The target is fatty acid-binding protein 2 from the swallowtail butterfly Papilio machaon, and the binder is a helical minibinder of 93 residues.

Target sequence: MAFEGKVYVHDRDENFEGFVATLGLSEDNAQKLKNSKPNFKLEKNGDTYTTTTFSDKYNRVVTFKLNEEFDEAVVDGRNAKTTISLNGNTLTQVQKFDVGTVTTKREFFNDKMIVTINRTGWDGTATRYFKV

Starting binder: GLEEPERMILAIILGETDDYEEVHDKFRERGFDEDTIRGVMYIVFAIKTDDDELYERFMRELRERLMRRGRRRLFERLRRMLERLRRAARRRR

Co-folded model of the target and the binder:
């Protein structure tokens, strides 16, 4: 798998501020999210997967099985019913909240990862680019 | 100078706390810019996870950033702190 042994470091964004504007966050929290530079690692151990997302301000680890819904406490304090699937080298995360759904697709390459984010009620797409 | 943030980082590395934002604030109070703080904390992650390849990658990136800005003395000061932290983490194992 292309993601094996890789740490993907945030590089740049396209329209991420558009996505953040849809979230109804306080001005301070919106600015923190817009300025975030996360790093990402995905590990497979048997039939379980572990995502590690880290930055200078947090380290977050989530363990899950593909296609099995779980309760996810997201970093902004909200809770989601989350299902994660893997097709080829694309990891798709669907987070269902009380008032909508966020879909995040992570496509892994040997030298980069490309993330797209879509949300119910918003017709835009945010793209986040990561490098190895 | 850096004794307080170094102590707080060691606690993070040993899993005794997760006060990442407080450590960030302590560096900011001491006049460090955001890019430098981020570079340091990436290396802290590499130390915490005992990932030597990642440590060398992030250390090289920090060096290049600081040397480009004429900040050799700052880089050496941070490198020594991070190497102390790395040795302390390894003694735990």
């Amino acid at each position: 798998m292309a993601f094996e042994g890789k740490v993907y470091v945030h590089d740049r964004d396209e329209n991420f501020e558009g996505f953040v504007a849809t979230l109804g966050l306080s001005e301070d929290n919106a600015q923190k999210l817009k300025n975030s530079k996360p790093n990402f690692k995905l590990e497979k151990n048997g039939d379980t997967y572990t995502t590690t997302t880290f930055s200078d301000k947090y380290n977050r680890v989530v363990t899950f099985k593909l296609n099995e819904e779980f309760d996810e406490a997201v970093v902004d304090g909200r809770n989601a019913k989350t299902t994660i699937s893997l097709n080829g080298n694309t990891l798709t995360q669907v987070q269902k909240f009380d008032v909508g759904t966020v879909t995040t697709k992570r496509e892994f390459f040997n030298d980069k990862m490309i993330v797209t984010i879509n949300r119910t009620g918003w017709d835009g797409t945010a793209t986040r680019y990561f490098k190895v | 100078g850096l004794e307080e943030p170094e102590r707080m980082i060691l606690a993070i590395i040993l899993g005794e706390t997760d006060d990442y934002e407080e450590v960030h604030d302590k560096f900011r109070e001491r006049g460090f810019d955001e890019d430098t703080i981020r570079g340091v904390m990436y290396i802290v992650f590499a130390i915490k996870t005992d990932d030597d390849e990642l440590y060398e990658r992030f250390m090289r990136e920090l060096r290049e950033r600081l040397m480009r800005r004429g900040r050799r003395r700052l880089f050496e000061r941070l490198r020594r702190m991070l190497e102390r932290l790395r040795r302390a983490a390894r003694r735990r194992r």

The site lies mostly on the target's strands and loops. It includes a hydrophobic patch of Val7, Val9 and Phe54, a polar stretch around Lys37 and Asn39, and a loop carrying Asp56 beside Lys57, with Lys32 on a nearby helix. All structures and binding changes here are computed predictions, not laboratory measurements. Every replacement is in the binder, and each mutant is compared with the parent sequence, meaning the best design so far.

## Mutant 1

Glutamine goes in place of Arg38, lysine in place of Phe45 and arginine in place of Lys48. On the target, Arg38 lies against Lys37 and Asp56, Phe45 covers Thr52, Phe54 and Asn59, and Lys48 grazes Asn59. The result is a large predicted loss, with no reliable docking. Trading an aromatic ring for a charge beside the target's Phe54 is one plausible cause.

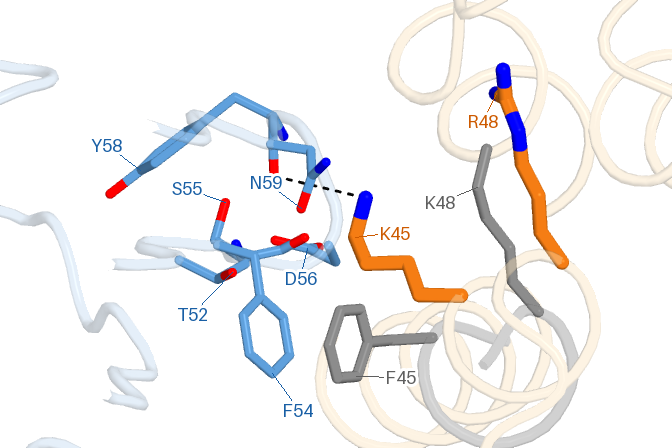
Lys45 and Arg48 near target Thr52, Phe54 and Asn59, with old side chains gray, new ones orange and target residues blue. Each close-up shows one of several predicted models, with close polar atoms joined by dashes; the text follows the consensus of the predictions, so the two can differ.

## Mutant 2

This mutant has leucine in place of Tyr20, tyrosine in place of Phe45 and methionine in place of Glu61. Tyr20 rests on the target's Lys57, Tyr58 and Asn59, Phe45 covers the area around its Phe54, and Glu61 has no stable contact.

It ranks higher and becomes the parent sequence. Leu20 keeps the target's Lys57 and Tyr58, Tyr45 keeps Phe54 and Asn59, and Met61 just reaches Val9. The binder's Tyr42 loses its hydrogen bond to target Asn39. Removing an acid near the hydrophobic patch may help, but the contacts offer no clear explanation.

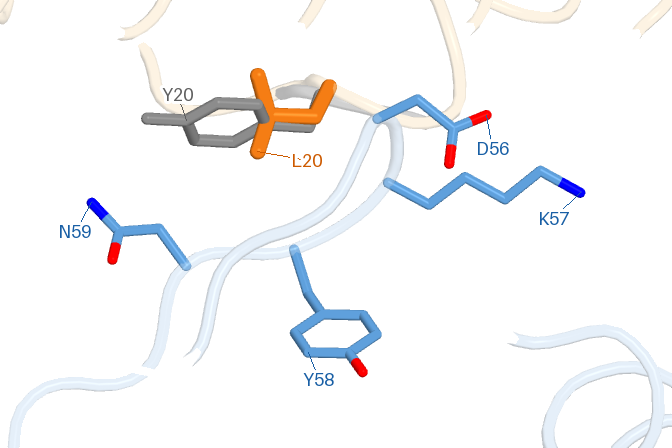
Leucine in place of Tyr20, beside target Lys57, Tyr58 and Asn59.

## Mutant 3

Threonine comes in place of Glu21, asparagine in place of Arg38 and proline in place of Phe58. Glu21 forms a salt bridge with target Lys32, Arg38 meets target Lys37 and Asp56, and Phe58 sits on target Val9 and Phe54. The set is predicted to impair binding severely, and no dependable complex emerges. Proline may disrupt the fourth helix, while threonine cannot supply the lost charge.

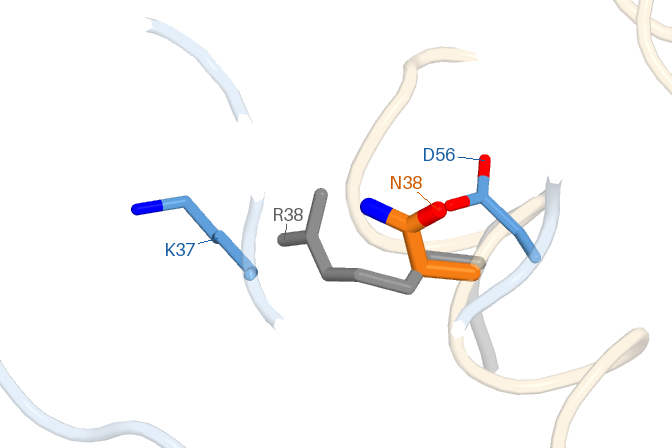
Asparagine in place of Arg38, overlaid on the parent's pose near target Lys37 and Asp56.

## Mutant 4

The replacements are lysine in place of Arg38, arginine in place of Met41 and phenylalanine in place of Leu54. Arg38 and Met41 both touch target Asp56, and Leu54 touches target Val7. The mutant ranks far lower, and its placement is uncertain. Positive charge near Asp56 is apparently not enough, and the larger ring may fit poorly against Val7.

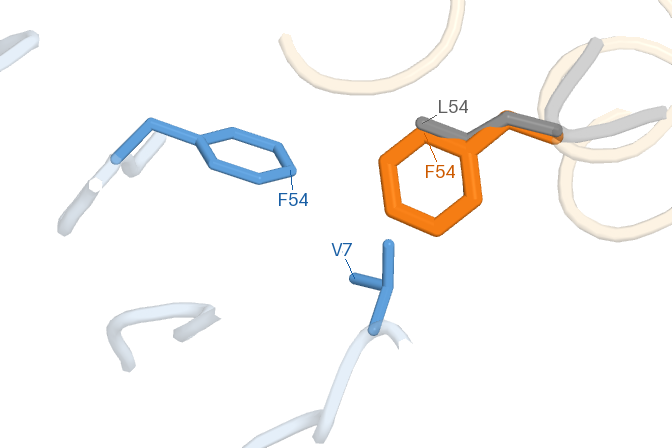
Phenylalanine in place of Leu54, overlaid on the parent's pose near target Val7 and Phe54.

## Mutant 5

Here alanine stands in place of Glu21, tyrosine in place of Leu54 and lysine in place of Arg57. Glu21 pairs with target Lys32 and Leu54 meets target Val7, while Arg57 hydrogen-bonds to the Val7 backbone and leans on target Val132. The combination is computed to be highly unfavorable, leaving no trustworthy pose. Alanine gives up the salt bridge, and lysine probably cannot reproduce arginine's reach and hydrogen-bond geometry.

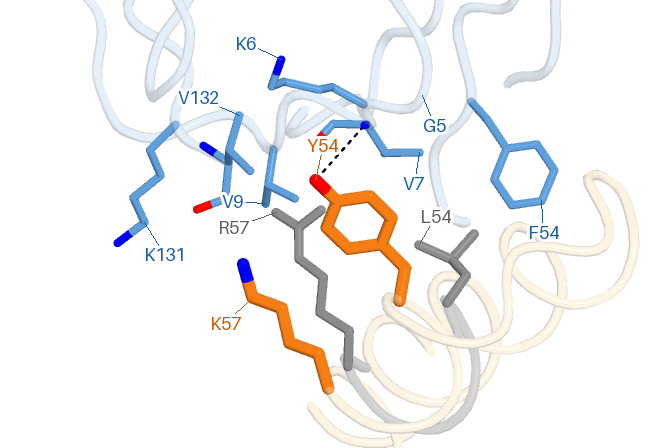
Tyr54 and Lys57 of the binder near target Val7, Lys131 and Val132.

## Mutant 6

Leucine is put in place of Met41, tyrosine in place of Phe58 and phenylalanine in place of Met61. On the target, Met41 touches Asp56, Phe58 contacts Val9 and Phe54, and Met61 brushes Val9. Predicted binding weakens sharply, with no settled arrangement of the two chains. An added hydroxyl and an extra ring could crowd the hydrophobic patch.

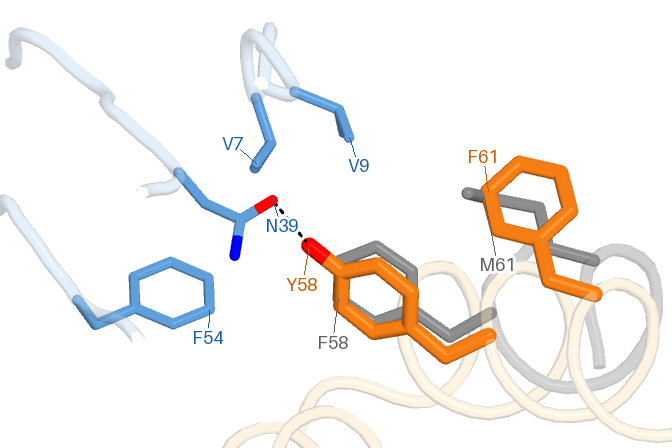
Tyr58 and Phe61 of the binder near target Val7, Val9 and Phe54.

## Mutant 7

This mutant carries methionine in place of Pro5, leucine in place of Phe27 and threonine in place of Ile43. None of the old residues touches the target consistently.

The outcome is a predicted gain, and all three replacements are carried forward. The new side chains also stay off the target, although the binder's Glu21 now lies against target Lys57. Any benefit is probably indirect, perhaps from a more regular first helix or adjusted packing within the binder.

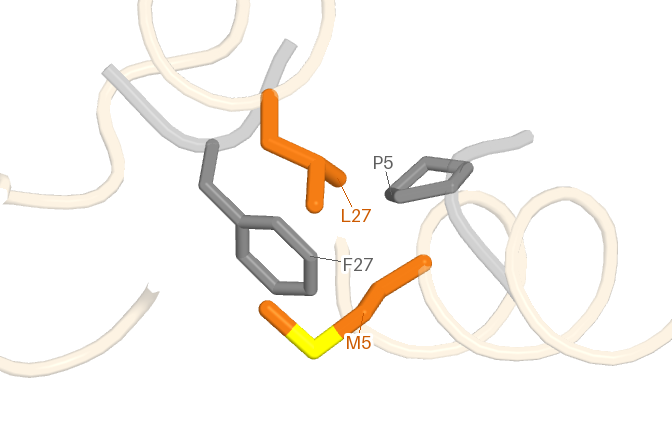
Met5 and Leu27 of the binder, with no target residue close enough to draw.

## Mutant 8

Aspartate goes in place of Arg38, phenylalanine in place of Leu54 and isoleucine in place of Arg57. Arg38 adjoins target Lys37 and Asp56, and Leu54 meets target Val7. Arg57 now hydrogen-bonds to the target backbone at both Val7 and Lys131. A large predicted loss follows, without a credible docking. Isoleucine's side chain cannot make those bonds, and aspartate may be repelled by Asp56.

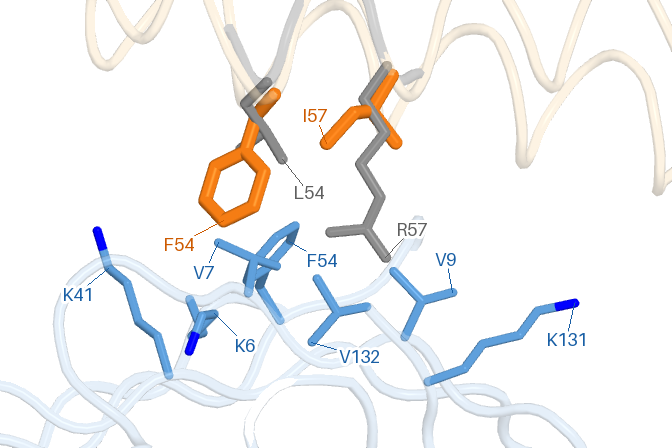
Phe54 and Ile57 of the binder, overlaid on the parent's pose near target Val7, Lys131 and Val132.

## Mutant 9

The binder takes arginine in place of Glu21, lysine in place of Arg57 and tyrosine in place of Phe58. Glu21 engages target Lys32 and Lys57, Arg57 holds the target backbone, and Phe58 rests on target Phe54. This ranks much lower and yields no reliable complex. Charge reversal next to the target's lysines is a likely contributor.

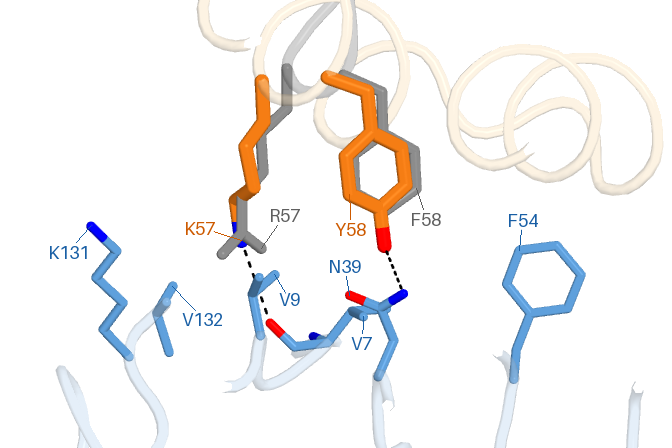
Lys57 and Tyr58 of the binder near target Val7, Phe54 and Val132.

## Mutant 10

Tyrosine returns in place of Leu20 and phenylalanine in place of Tyr45, along with arginine in place of Met59. Leu20 touches target Lys57 and Tyr58, Tyr45 touches target Phe54, and Met59 has no steady partner.

Predicted binding is essentially unchanged, and the parent sequence stays. Tyr20 reaches target Asn59, Phe45 adds target Thr52 and Asn59, and Tyr42 regains its bond to target Asn39. Arg59 makes no lasting contact. However, Glu21 loses its salt bridge to Lys32 and its packing on Lys57, so these shifts may cancel. Positions 20 and 45 seem to tolerate either pair of residues.

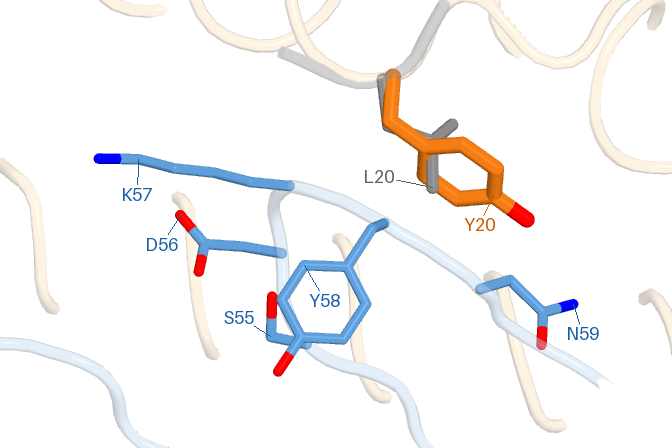
Tyrosine in place of Leu20, beside target Lys57, Tyr58 and Asn59.

## Mutant 11

Methionine is used in place of Arg38, tryptophan in place of Tyr45 and leucine in place of Arg57. The old residues respectively meet the target at Lys37 and Asp56, at Phe54, and along the backbone of Val7 and Lys131. The change is computed to be strongly unfavorable, and the pose is unresolved. Nonpolar side chains lack arginine's hydrogen-bond donors, and tryptophan may be too bulky.

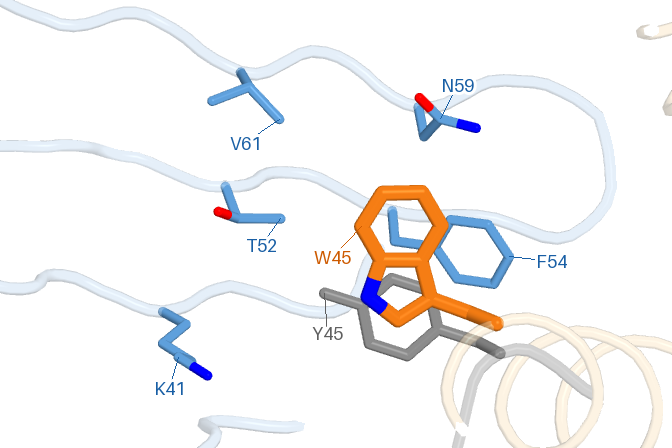
Tryptophan in place of Tyr45, near target Thr52, Phe54 and Asn59.

## Mutant 12

This set puts glutamine in place of Glu21, phenylalanine in place of Tyr42 and lysine in place of Tyr45. Glu21 pairs with target Lys32, and Tyr45 covers target Phe54. Tyr42 hydrogen-bonds to the target's Lys37 backbone and lies across its Asn39 and Ser55. The mutant is predicted to weaken binding greatly, with no convincing placement. It removes a charge, a bonding hydroxyl and an aromatic contact, any of which could matter.

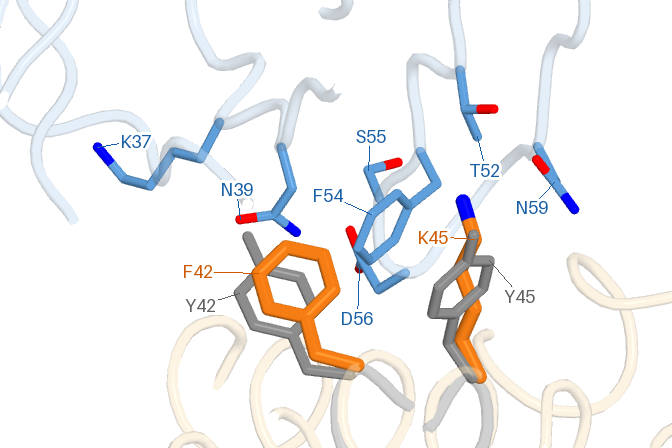
Phe42 and Lys45 of the binder, overlaid on the parent's pose near target Lys37, Asn39 and Phe54.

## Mutant 13

Tryptophan appears in place of Tyr45, isoleucine in place of Leu54 and threonine in place of Arg57. Tyr45 contacts target Phe54, while Leu54 and Arg57 both meet target Val7. The predicted loss is large, and the docking is unreliable. Threonine is probably too short to reach the target backbone, and both it and isoleucine branch near the main chain, which suits a helix less well.

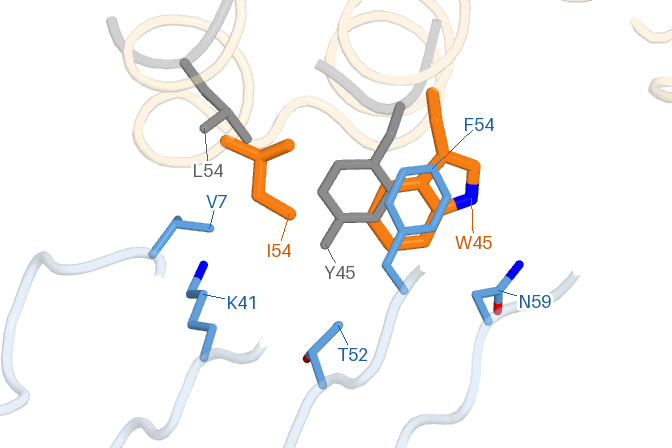
Trp45 and Ile54 of the binder near target Val7, Thr52 and Phe54.

## Mutant 14

The mutant has tryptophan in place of Arg38, leucine in place of Tyr42 and tyrosine in place of Phe58. Arg38 and Tyr42 both contact target Lys37, and Phe58 contacts target Phe54. It falls far below the parent sequence in rank, with no well-defined complex. Greasy side chains probably suit the polar stretch around Lys37 poorly.

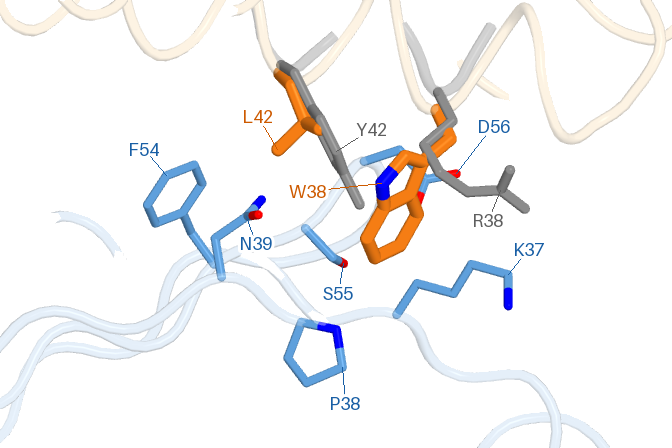
Trp38 and Leu42 of the binder, overlaid on the parent's pose near target Lys37, Asn39 and Asp56.

## Mutant 15

Tyrosine goes in place of Leu20, glutamine in place of Arg38 and glutamate in place of Tyr42. On the target, Leu20 touches Lys57 and Tyr58, Arg38 touches Lys37 and Asp56, and Tyr42 bonds to the Lys37 backbone while covering Asn39 and Ser55.

Together they are predicted to impair binding heavily, though the binder still docks. Tyr20 hydrogen-bonds to target Asn59, Gln38 to the target's Lys37 backbone and Glu42 to target Asn39. Yet position 38 no longer touches Asp56, position 42 leaves Ser55, and Glu21 stops packing on Lys57. New hydrogen bonds apparently do not repay the lost packing. Since mutant 10 tolerates Tyr20, the other two replacements are the likelier causes.

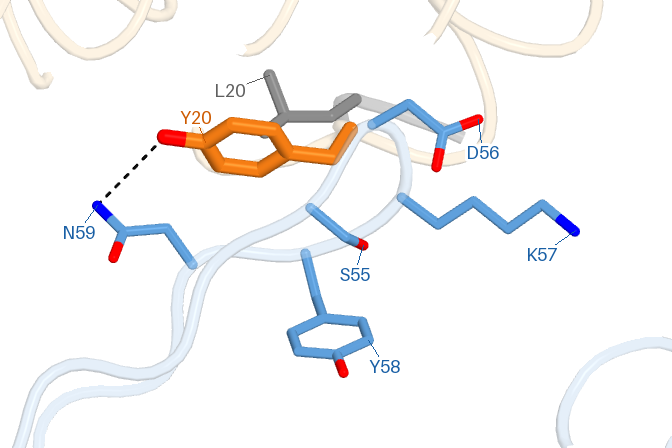
Tyrosine in place of Leu20, with target Asp56, Lys57, Tyr58 and Asn59.

## Mutant 16

The replacements are arginine in place of Leu10, aspartate in place of His24 and valine in place of Leu78. His24 hydrogen-bonds to target Asp56 and rests on target Lys57, while neither leucine has a steady target contact.

The set is predicted to strengthen binding and becomes the parent sequence. Asp24 forms a salt bridge with Lys57 and lies against both loop residues, despite sharing Asp56's charge. The binder's Glu34 is no longer close to Asp56, though its Arg28 now approaches the like-charged Lys57. The salt bridge is the most direct explanation, but Arg10 and Val78, both off the interface, may contribute.

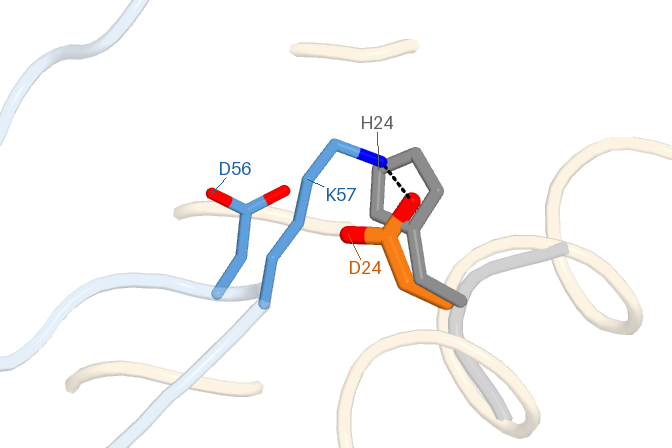
Aspartate in place of His24, beside target Asp56 and Lys57.

## Mutant 17

Arginine comes in place of Glu21, valine in place of Leu54 and tyrosine in place of Phe58. Glu21 engages target Lys32 and the target's Lys57 backbone, Leu54 meets target Val7, and Phe58 meets target Phe54. Computed binding drops steeply, and no pose is dependable. Arginine probably repels the lysines, while the other two may spoil the hydrophobic fit.

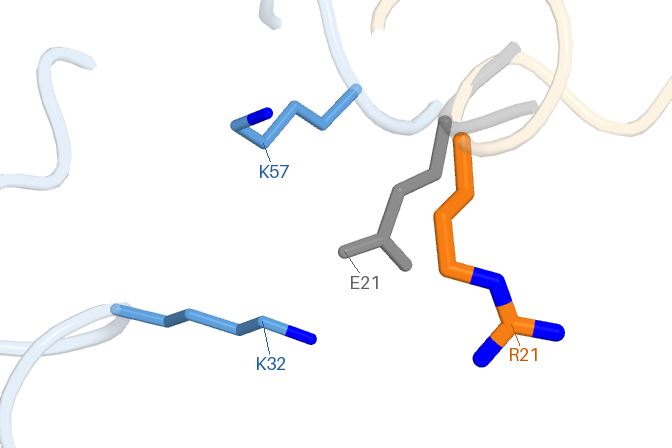
Arginine in place of Glu21, overlaid on the parent's pose near target Lys32 and Lys57.

## Mutant 18

Leucine stands in place of Ile9, tyrosine in place of Leu20 and histidine in place of Tyr45. Ile9 has no stable target contact, Leu20 touches target Lys57 and Tyr58, and Tyr45 here spans target Thr52, Phe54 and Asn59.

The mutant ranks lower and is not kept. Leu9 stays off the target and Tyr20 adds Asn59, but His45 retains only Phe54. Its smaller, more polar ring probably covers this surface less well.

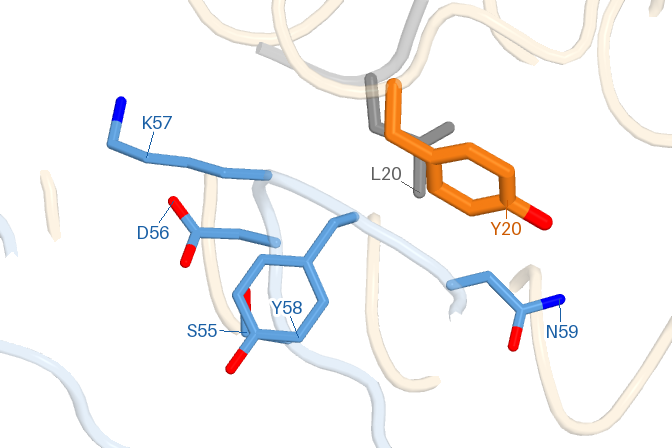
Tyrosine in place of Leu20, near target Ser55, Lys57, Tyr58 and Asn59.

## The best design

Mutant 16, which includes the replacements from mutants 2 and 7, is the best overall. It ranks far higher than the start, and its interface is predicted with confidence.

Final binder: GLEEMERMIRAIILGETDDLEEVDDKLRERGFDEDTIRGVMYTVYAIKTDDDELYERFMRMLRERLMRRGRRRLFERVRRMLERLRRAARRRR

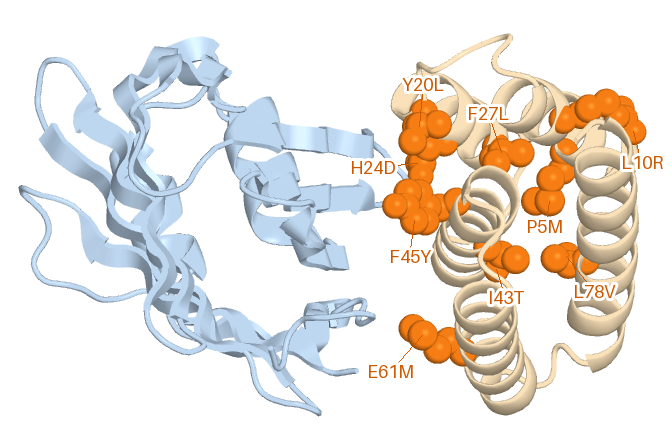
The final complex, with the target pale blue, the binder pale orange and side chains that differ from the start as orange spheres.

## What this target wants

Replacements always come in groups, so preferences at single positions are inferences. At the hydrophobic patch, the predictions favor the binder's Leu54 against target Val7 and its Phe58 against target Phe54. Position 45 suits phenylalanine or tyrosine, which can span the target's Thr52, Phe54 and Asn59.

Along the polar edges, they favor keeping binder Arg57 and Tyr42, which hydrogen-bond to the target backbone, with binder Arg38 on target Lys37 and binder Met41 on target Asp56. Acids suit the target's lysines: Glu21 pairs with Lys32, and Asp24 and Asp25 pair with Lys57. Binder position 20 accepts leucine or tyrosine against target Lys57 and Tyr58.

The predictions disfavor removing the acid at binder position 21, putting lysine, histidine or tryptophan at 45, and altering 38, 41, 42, 54, 57 or 58, where even conservative replacements appear only in mutants that rank far lower. Every predicted gain leaves those six residues intact and includes changes at positions with no steady target contact in the parent sequence.